The chemical problem at this site is that exposed aromatic and aliphatic side chains lie among many acidic ones, across both strands and helices. A binder has to cover the nonpolar surface while accommodating the charges and backbone groups around it. The target is a HicB-like antitoxin domain-containing protein from Leptotrichiaceae, and the binder is a 71-residue minibinder that meets it with two helices.

Target sequence: MILIYPAIFFEEEVGGYSVFFPGFPCATQGENINDAFYMATEFLGIQLNDYYEEHKEFPTPLDINKIDVEEFMKKELNSTDEEIKNAKYFKTLVPIDYYRFLKLSDKKIIRKNVSIPRWLNKIGKRNNINFSKVLKEALMKELGIDDIDENYIM

Starting binder: GIIDELEDKLDRAIQRYDKYSVQAEKSAKKYVETGKEIAKISTEILLSNVNSLYELILKTIDQIEEEVAKQ

In silico complex, binder last:
Amino acid sequence: MILIYPAIFFEEEVGGYSVFFPGFPCATQGENINDAFYMATEFLGIQLNDYYEEHKEFPTPLDINKIDVEEFMKKELNSTDEEIKNAKYFKTLVPIDYYRFLKLSDKKIIRKNVSIPRWLNKIGKRNNINFSKVLKEALMKELGIDDIDENYIM
Amino acid sequence: GIIDELEDKLDRAIQRYDKYSVQAEKSAKKYVETGKEIAKISTEILLSNVNSLYELILKTIDQIEEEVAKQ
């Protein structure tokens, strides 16, 4: 499930970026552009996780074309006219694969009571099937979630 | 049960507290280096989240103690 939110990236003279999500109490930073996007996605996921855990709807993304960065700097960042004039920034869309974020961030295993046909249970037990593993893999396939991230980057 | 759920909530809050604290420290170093208001405000937002998570941690500990006392 892809969620997309607008952010403002402010270029730092000493290198890296400060990142803000208008409409969220969410800020972060990165040492370079790749690190800044990684941290932006991570902190966006943390903010969204509050809504998910409370069974709330995710916030509606702001329209990136209606974000006035200079007004944001003036009102939210207490920037002077000189700082606004000299600022290097861009607006961008930050996507997150939210189900993948959950998979990577929550490794706890729970017990679930399920019902299966008796004939299937008997055959599965006879063949030493790991019912929990099969169920996990089937659910991940149904939800479009890959296992590959457990063994590699991302 | 309820105690297990509260302990999971506590663990998540502690992990988030640590992540925000690390980013707050890095952002604060940028403020010291640059003197820029942007870095100061970023640091203040990060620290506000750290403080909110600290309060959540304490509240969750109190909830766990209350549930244990019922048993």
């Amino acid at each position: 499930m892809i969620l997309i939110y607008p952010a403002i990236f402010f270029e730092e003279e000493v290198g890296g970026y400060s990142v803000f999500f208008p409409g969220f109490p969410c800020a972060t930073q990165g040492e370079n552009i790749n690190d800044a996007f990684y941290m932006a996605t991570e902190f966006l996921g943390i903010q969204l996780n509050d809504y998910y855990e409370e069974h709330k709807e995710f916030p509606t993304p702001l329209d990136i074309n209606k974000i006035d960065v200079e007004e944001f700097m003036k009102k939210e960042l207490n920037s002077t006219d000189e700082e606004i004039k000299n600022a290097k920034y861009f607006k961008t869309l930050v996507p997150i694969d939210y189900y993948r974020f959950l998979k990577l961030s929550d490794k706890k295993i729970i017990r679930k009571n399920v019902s299966i046909p008796r004939w299937l249970n008997k055959i599965g037990k006879r063949n030493n099937i790991n019912f929990s593993k099969v169920l996990k893999e089937a659910l991940m396939k149904e939800l479009g979630i890959d296992d590959i991230d457990e063994n590699y980057i991302m | 049960g309820i105690i297990d759920e509260l302990e999971d909530k506590l663990d998540r809050a502690i992990q988030r507290y640590d992540k925000y604290s690390v980013q707050a420290e890095k952002s604060a170093k940028k403020y010291v280096e640059t003197g820029k208001e942007i870095a100061k405000i970023s640091t203040e937002i990060l620290l506000s989240n750290v403080n909110s998570l600290y309060e959540l941690i304490l509240k969750t500990i109190d909830q766990i103690e209350e549930e244990v006392a019922k048993q």

All structures and binding outcomes here are computational predictions, with no measurement behind them. Each candidate is compared with the parent, meaning the best design up to that point.

## Candidate 1: R16->K

Binder R16, on the first helix, lies against target I46 and forms a salt bridge with target D50. With lysine in its place, predicted affinity increases.

K16 keeps both interactions and also touches and hydrogen-bonds to target N49, while binder K19 comes against target I46. The slimmer cation may fit this stretch of target helix better without giving up the charge pairing. This candidate becomes the parent.

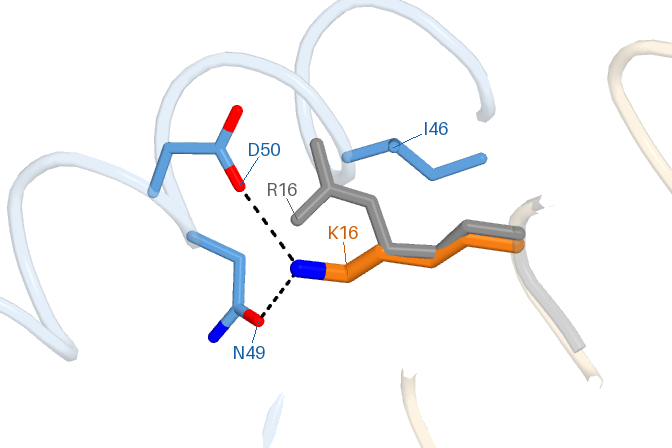
R16->K beside target I46, N49 and D50, with the old side chain gray, the new one orange and target residues blue. Dashes in these pictures mark polar contacts in a single prediction; the text counts only contacts that most of the models share.

## Candidate 2: S42->L

On the binder's second helix, S42 touches target F20. Changing it to leucine is predicted to improve binding.

L42 spreads across target S18, F20, A27, T28 and Q29, probably covering strand surface that serine is too small to reach. Binder K30 also gains a salt bridge to target E12 and contact with target V14, though a few neighboring contacts drop away. L42 is carried forward along with K16.

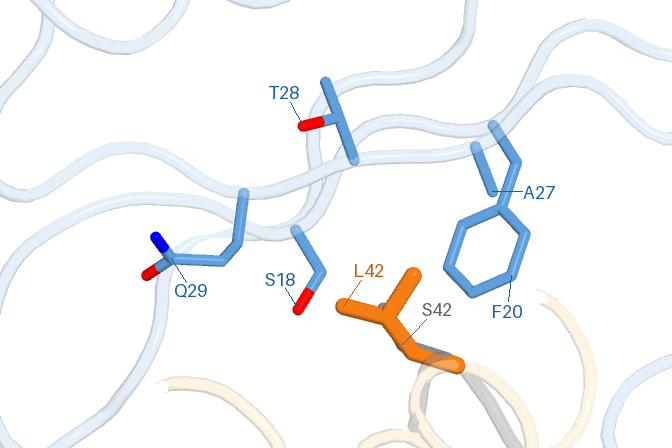
S42->L with target S18, F20, A27, T28 and Q29.

## Candidate 3: K16->R

Binder K16, which engages target I46, N49 and D50, goes back to arginine, now with L42 present. Computed binding goes down.

Arginine holds on to target I46 and D50 but loses target N49, hydrogen bond included. The preference for lysine thus appears with either serine or leucine at binder position 42, and K16 stays.

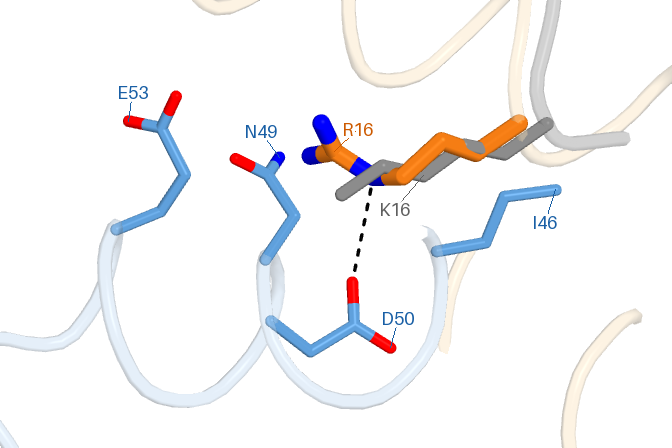
K16->R near target I46, N49, D50 and E53.

## Candidate 4: L42->E

Glutamate replaces the binder leucine that covers target S18, F20 and A27 through Q29. The calculation disfavors this change.

The new side chain hydrogen-bonds to target S18 and still meets F20 and Q29, but it gives up A27 and T28 and brings a negative charge close to target E12. Repulsion and reduced coverage probably outweigh the hydrogen bond, and the parent keeps leucine.

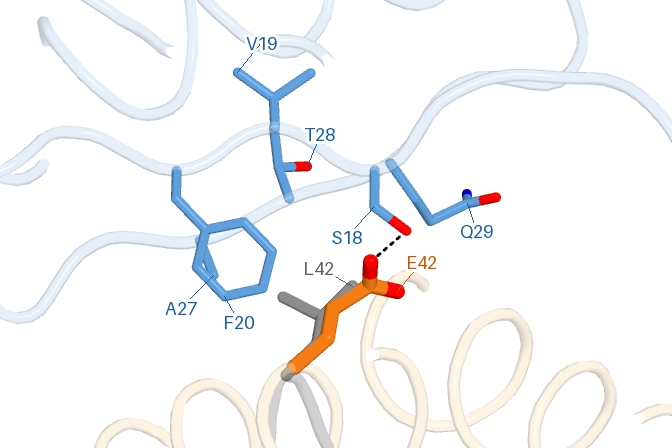
L42->E against target S18, F20, A27, T28 and Q29.

## Candidate 5: K36->H

Binder K36 sits in the loop between the helices and only grazes target E13. With histidine there, predicted affinity is about the same.

H36 makes fuller contact with target E13, while packing against target N49 and N78 is lost elsewhere. These shifts may cancel, or the position may matter little. The change is not kept.

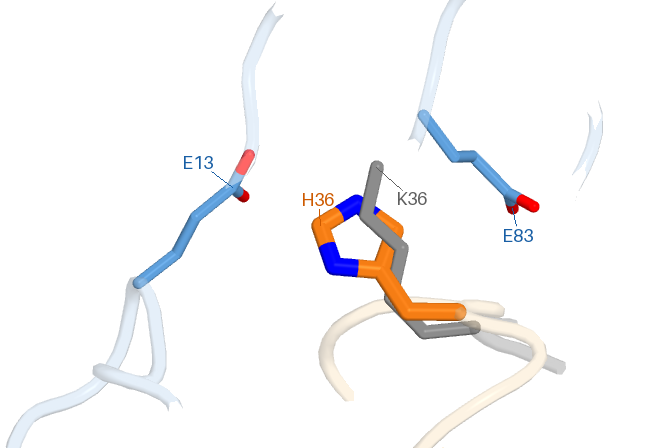
K36->H with target E13 and E83.

## Candidate 6: T34->I

Binder T34, near the end of the first helix, rests against target V14. Isoleucine, which swaps the hydroxyl for an ethyl group, is predicted to impair binding severely.

The modelling finds no reliable placement for this candidate, so there are no new contacts to interpret. The extra bulk may not fit, or the hydroxyl may support the helix end, but both ideas are conjecture. T34 remains.

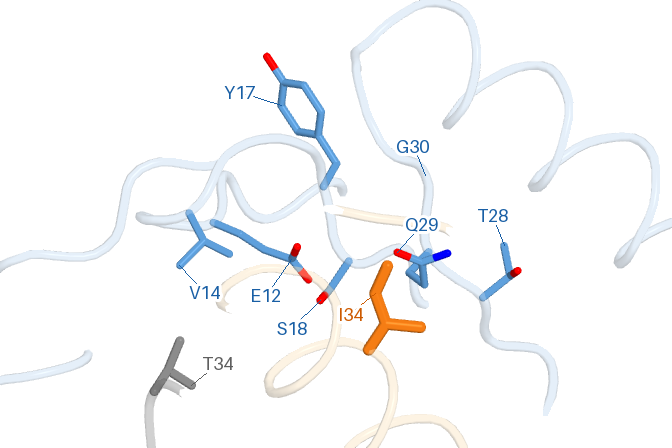
T34->I laid onto the parent's pose, near target E12, V14, Y17 and Q29.

## Candidate 7: I38->L

Binder I38, on the second helix, sits in a hydrophobic patch formed by target F10, F20 and L77. For its isomer leucine, predicted affinity is lower.

L38 touches the same residues, although binder I41 loses contact with target N78. The contacts alone do not explain the result well; isoleucine's branching may simply match the patch better. The parent is unchanged.

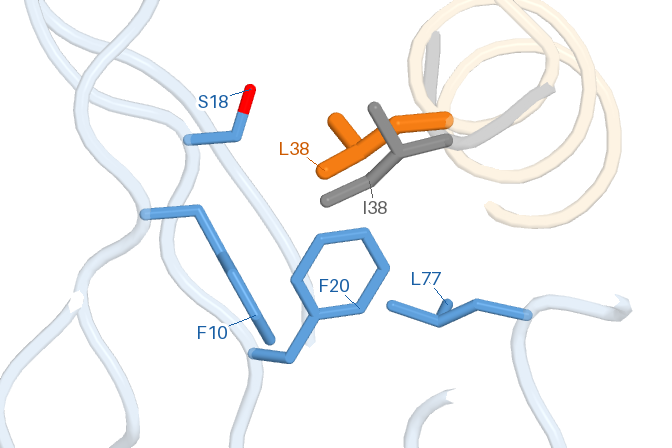
I38->L among target F10, S18, F20 and L77.

## Candidate 8: K16->W

Tryptophan takes the place of binder K16, which touches target I46, hydrogen-bonds to target N49 and pairs with target D50. Computed binding goes down sharply.

W16 lies against target I46 and F101, but both polar interactions vanish. Elsewhere, binder R12 pairs with target D106, binder D8 comes near that same acid, and binder T34 leaves target V14. The bulky neutral ring seems to cost a useful charge and shift the wider interface. Lysine is retained.

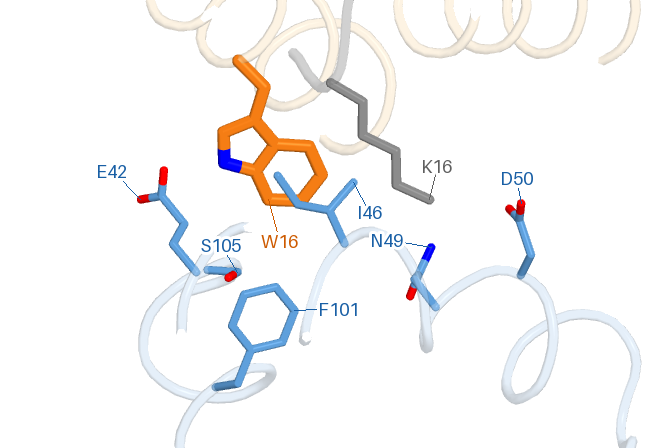
K16->W with target I46, N49, D50 and F101.

## Candidate 9: L42->R

Binder L42, lying over the target strands around F20 and A27, now becomes arginine. Predicted affinity is essentially unchanged.

R42 lies along target F20, T28 and Q29, hydrogen-bonds to S18 and Q29, and forms a salt bridge with E12. Its charge suits this spot better than glutamate's, but binder K30 loses contacts with target E12, V14 and Q29, so the two cations may compete for partners. Leucine stays.

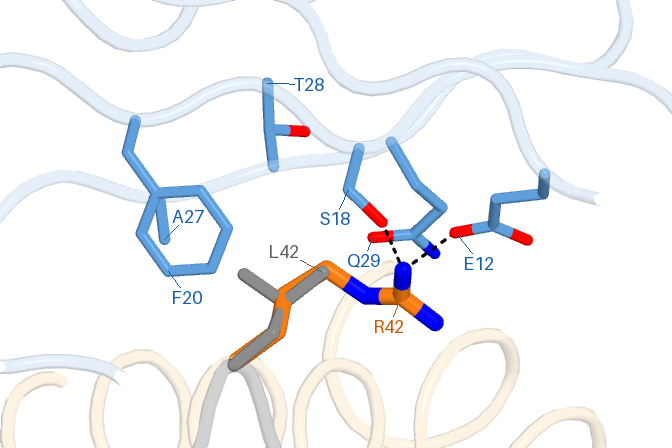
L42->R beside target E12, S18, F20, T28 and Q29.

## Candidate 10: Q23->Y

Binder Q23, on the first helix, hydrogen-bonds to target T28 and Q29, including the Q29 backbone, and touches target F43. Tyrosine here is strongly disfavored by the calculation.

The ring contacts target Q29, M39 and F43 but makes none of those hydrogen bonds, and binder K30 loses its own bond to target Q29. Glutamine's amide can both donate and accept, which probably serves this strand in a way aromatic packing cannot. Q23 is kept.

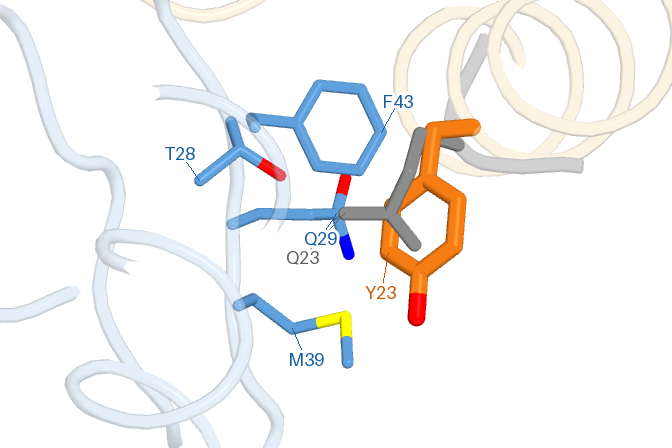
Q23->Y with target T28, Q29, M39 and F43.

## Candidate 11: I45->A

Binder I45, on the second helix, touches target F20 and A27. Trimming it to alanine leaves computed binding about level.

A45 has no persistent contact with the target. The loss may be tolerated because binder L42 already covers the same two residues. The parent keeps I45.

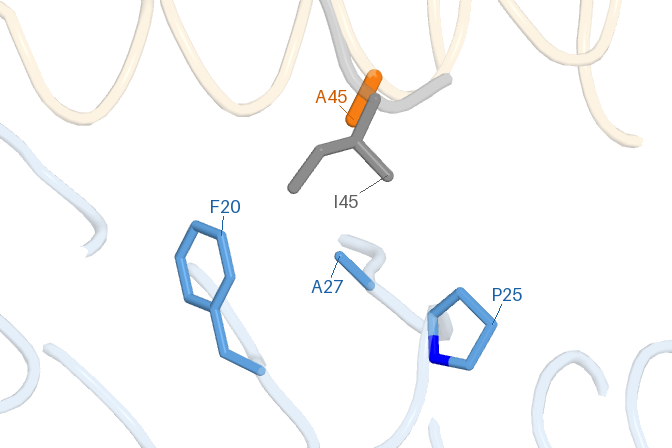
I45->A near target F20, P25 and A27.

## Candidate 12: E37->S

Binder E37 begins the second helix and leans on N78 in a target loop. With serine, predicted affinity is higher.

S37 hydrogen-bonds to target S79 and E83, and its backbone also bonds to E83. A small neutral residue probably lets that acid approach where glutamate would repel it. Binder I38 gains target M73 and binder E33 gains target V14, while binder K16 lets go of target N49, so that bond appears dispensable. S37 joins K16 and L42 in the parent.

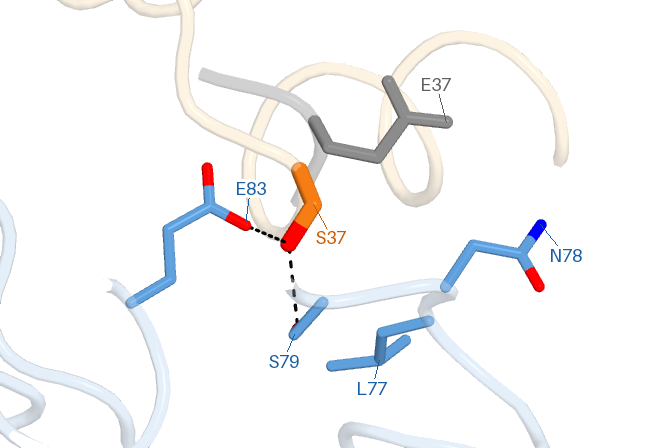
E37->S with target L77, N78, S79 and E83.

## Candidate 13: A39->R

Binder A39, on the second helix, makes only glancing contact with target E12. When it becomes arginine, predicted affinity decreases.

R39 forms a salt bridge with target E12 and a hydrogen bond with Q29, but binder K30 loses its packing against target E12 and V14, and binder K26 leaves Q29. The new interactions seem to come at the expense of existing ones, and alanine stays.

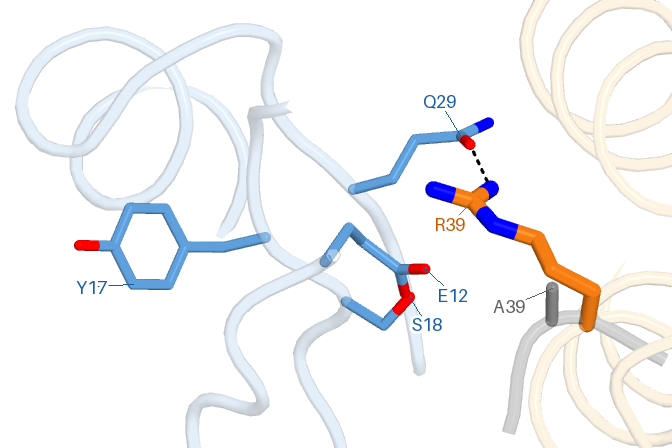
A39->R beside target E12, Y17, S18 and Q29.

## Candidate 14: I41->L

Binder I41 contacts target L77 from the second helix. Leucine at this position is predicted to impair binding.

L41 reaches more of the target, meeting F20, F72 and E76 as well as L77. However, binder E33 and T34 both lose target V14, and binder K30 loses its bond to the target G30 backbone. A local gain on one helix may be unseating the other. The change is dropped.

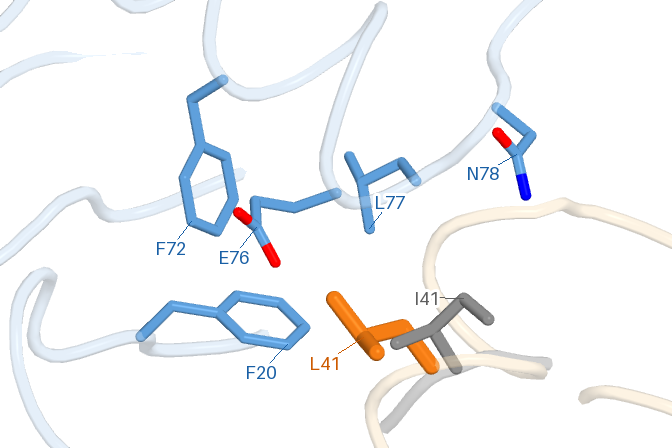
I41->L among target F20, F72, E76 and L77.

## Candidate 15: D8->N

Binder D8, early in the first helix, touches target K108 and forms a salt bridge with it. Neutral asparagine makes little difference to predicted affinity.

N8 only brushes target K108. The salt bridge apparently contributes little, as is common for charge pairs exposed to water. D8 remains in the parent.

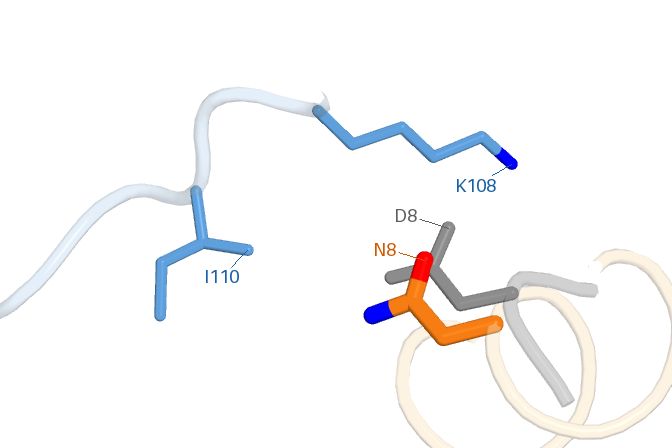
D8->N with target K108 and I110.

## Candidate 16: I38->M

In the current parent, binder I38 nestles against target F10, F20 and M73. Methionine is disfavored by the calculation.

M38 keeps both phenylalanines and trades target M73 for L77, while the hydrogen bonds from binder S37 to target S79 and binder K30 to target G30 disappear. Together with the leucine result, this suggests that the patch prefers isoleucine's beta-branched shape. I38 is retained.

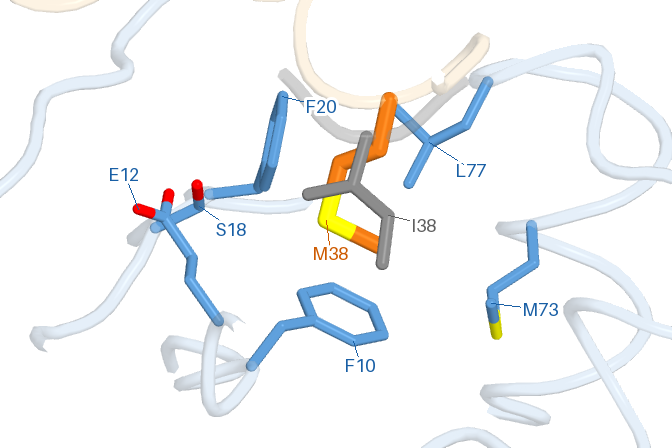
I38->M with target F10, F20, M73 and L77.

## Candidate 17: K30->R

Binder K30, on the first helix, lies against target E12 and V14 and hydrogen-bonds to target Q29 and the G30 backbone. With arginine, computed binding holds roughly steady.

R30 preserves these interactions and adds contact with target G16 and Q29, plus a bond to the G15 backbone. The contacts do not explain why this brings no predicted gain, but either long cation seems adequate. The parent keeps lysine.

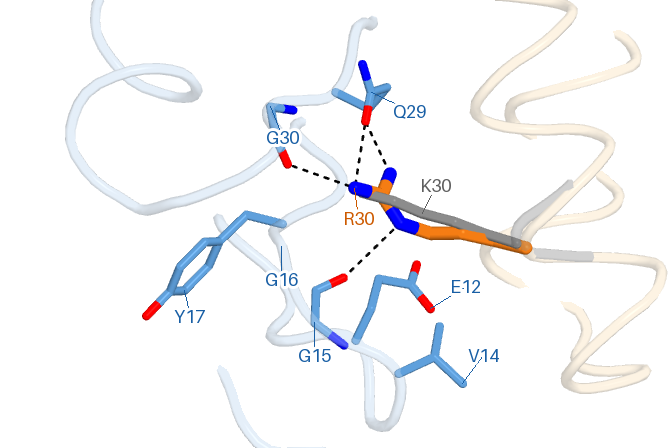
K30->R near target E12, V14, G15, G16, Q29 and G30.

## What the predictions favor

The best design overall is candidate 12, R16->K/E37->S/S42->L, whose predicted affinity is far higher than that of the starting binder.

Final binder: GIIDELEDKLDRAIQKYDKYSVQAEKSAKKYVETGKSIAKILTEILLSNVNSLYELILKTIDQIEEEVAKQ

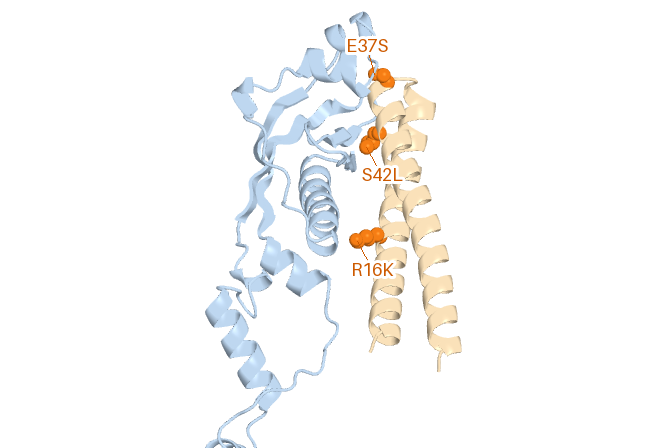
The final complex, with the target pale blue, the binder pale orange and side chains that differ from the start as orange spheres.

On the binder's first helix, the predictions favor specific polar side chains: lysine at 16 facing target D50, glutamine at 23 bonding to target T28 and Q29, lysine or arginine at 30, and threonine at 34 beside target V14. On the second helix, they favor a small hydrogen-bonding serine at 37, isoleucine at both 38 and 41 for the hydrophobic patch, and a side chain at 42 that covers the strands around target F20, either leucine or arginine. Binder positions 8, 36 and 45 tolerate the single change tried at each.

The calculations argue against an acid at binder position 37 or 42, an aromatic ring at 16 or 23, isoleucine at 34, and arginine at 39, which disturbs the contacts of binder K30. On this target, an added contact does not reliably raise predicted affinity, so it has to be weighed against what the rest of the interface gives up.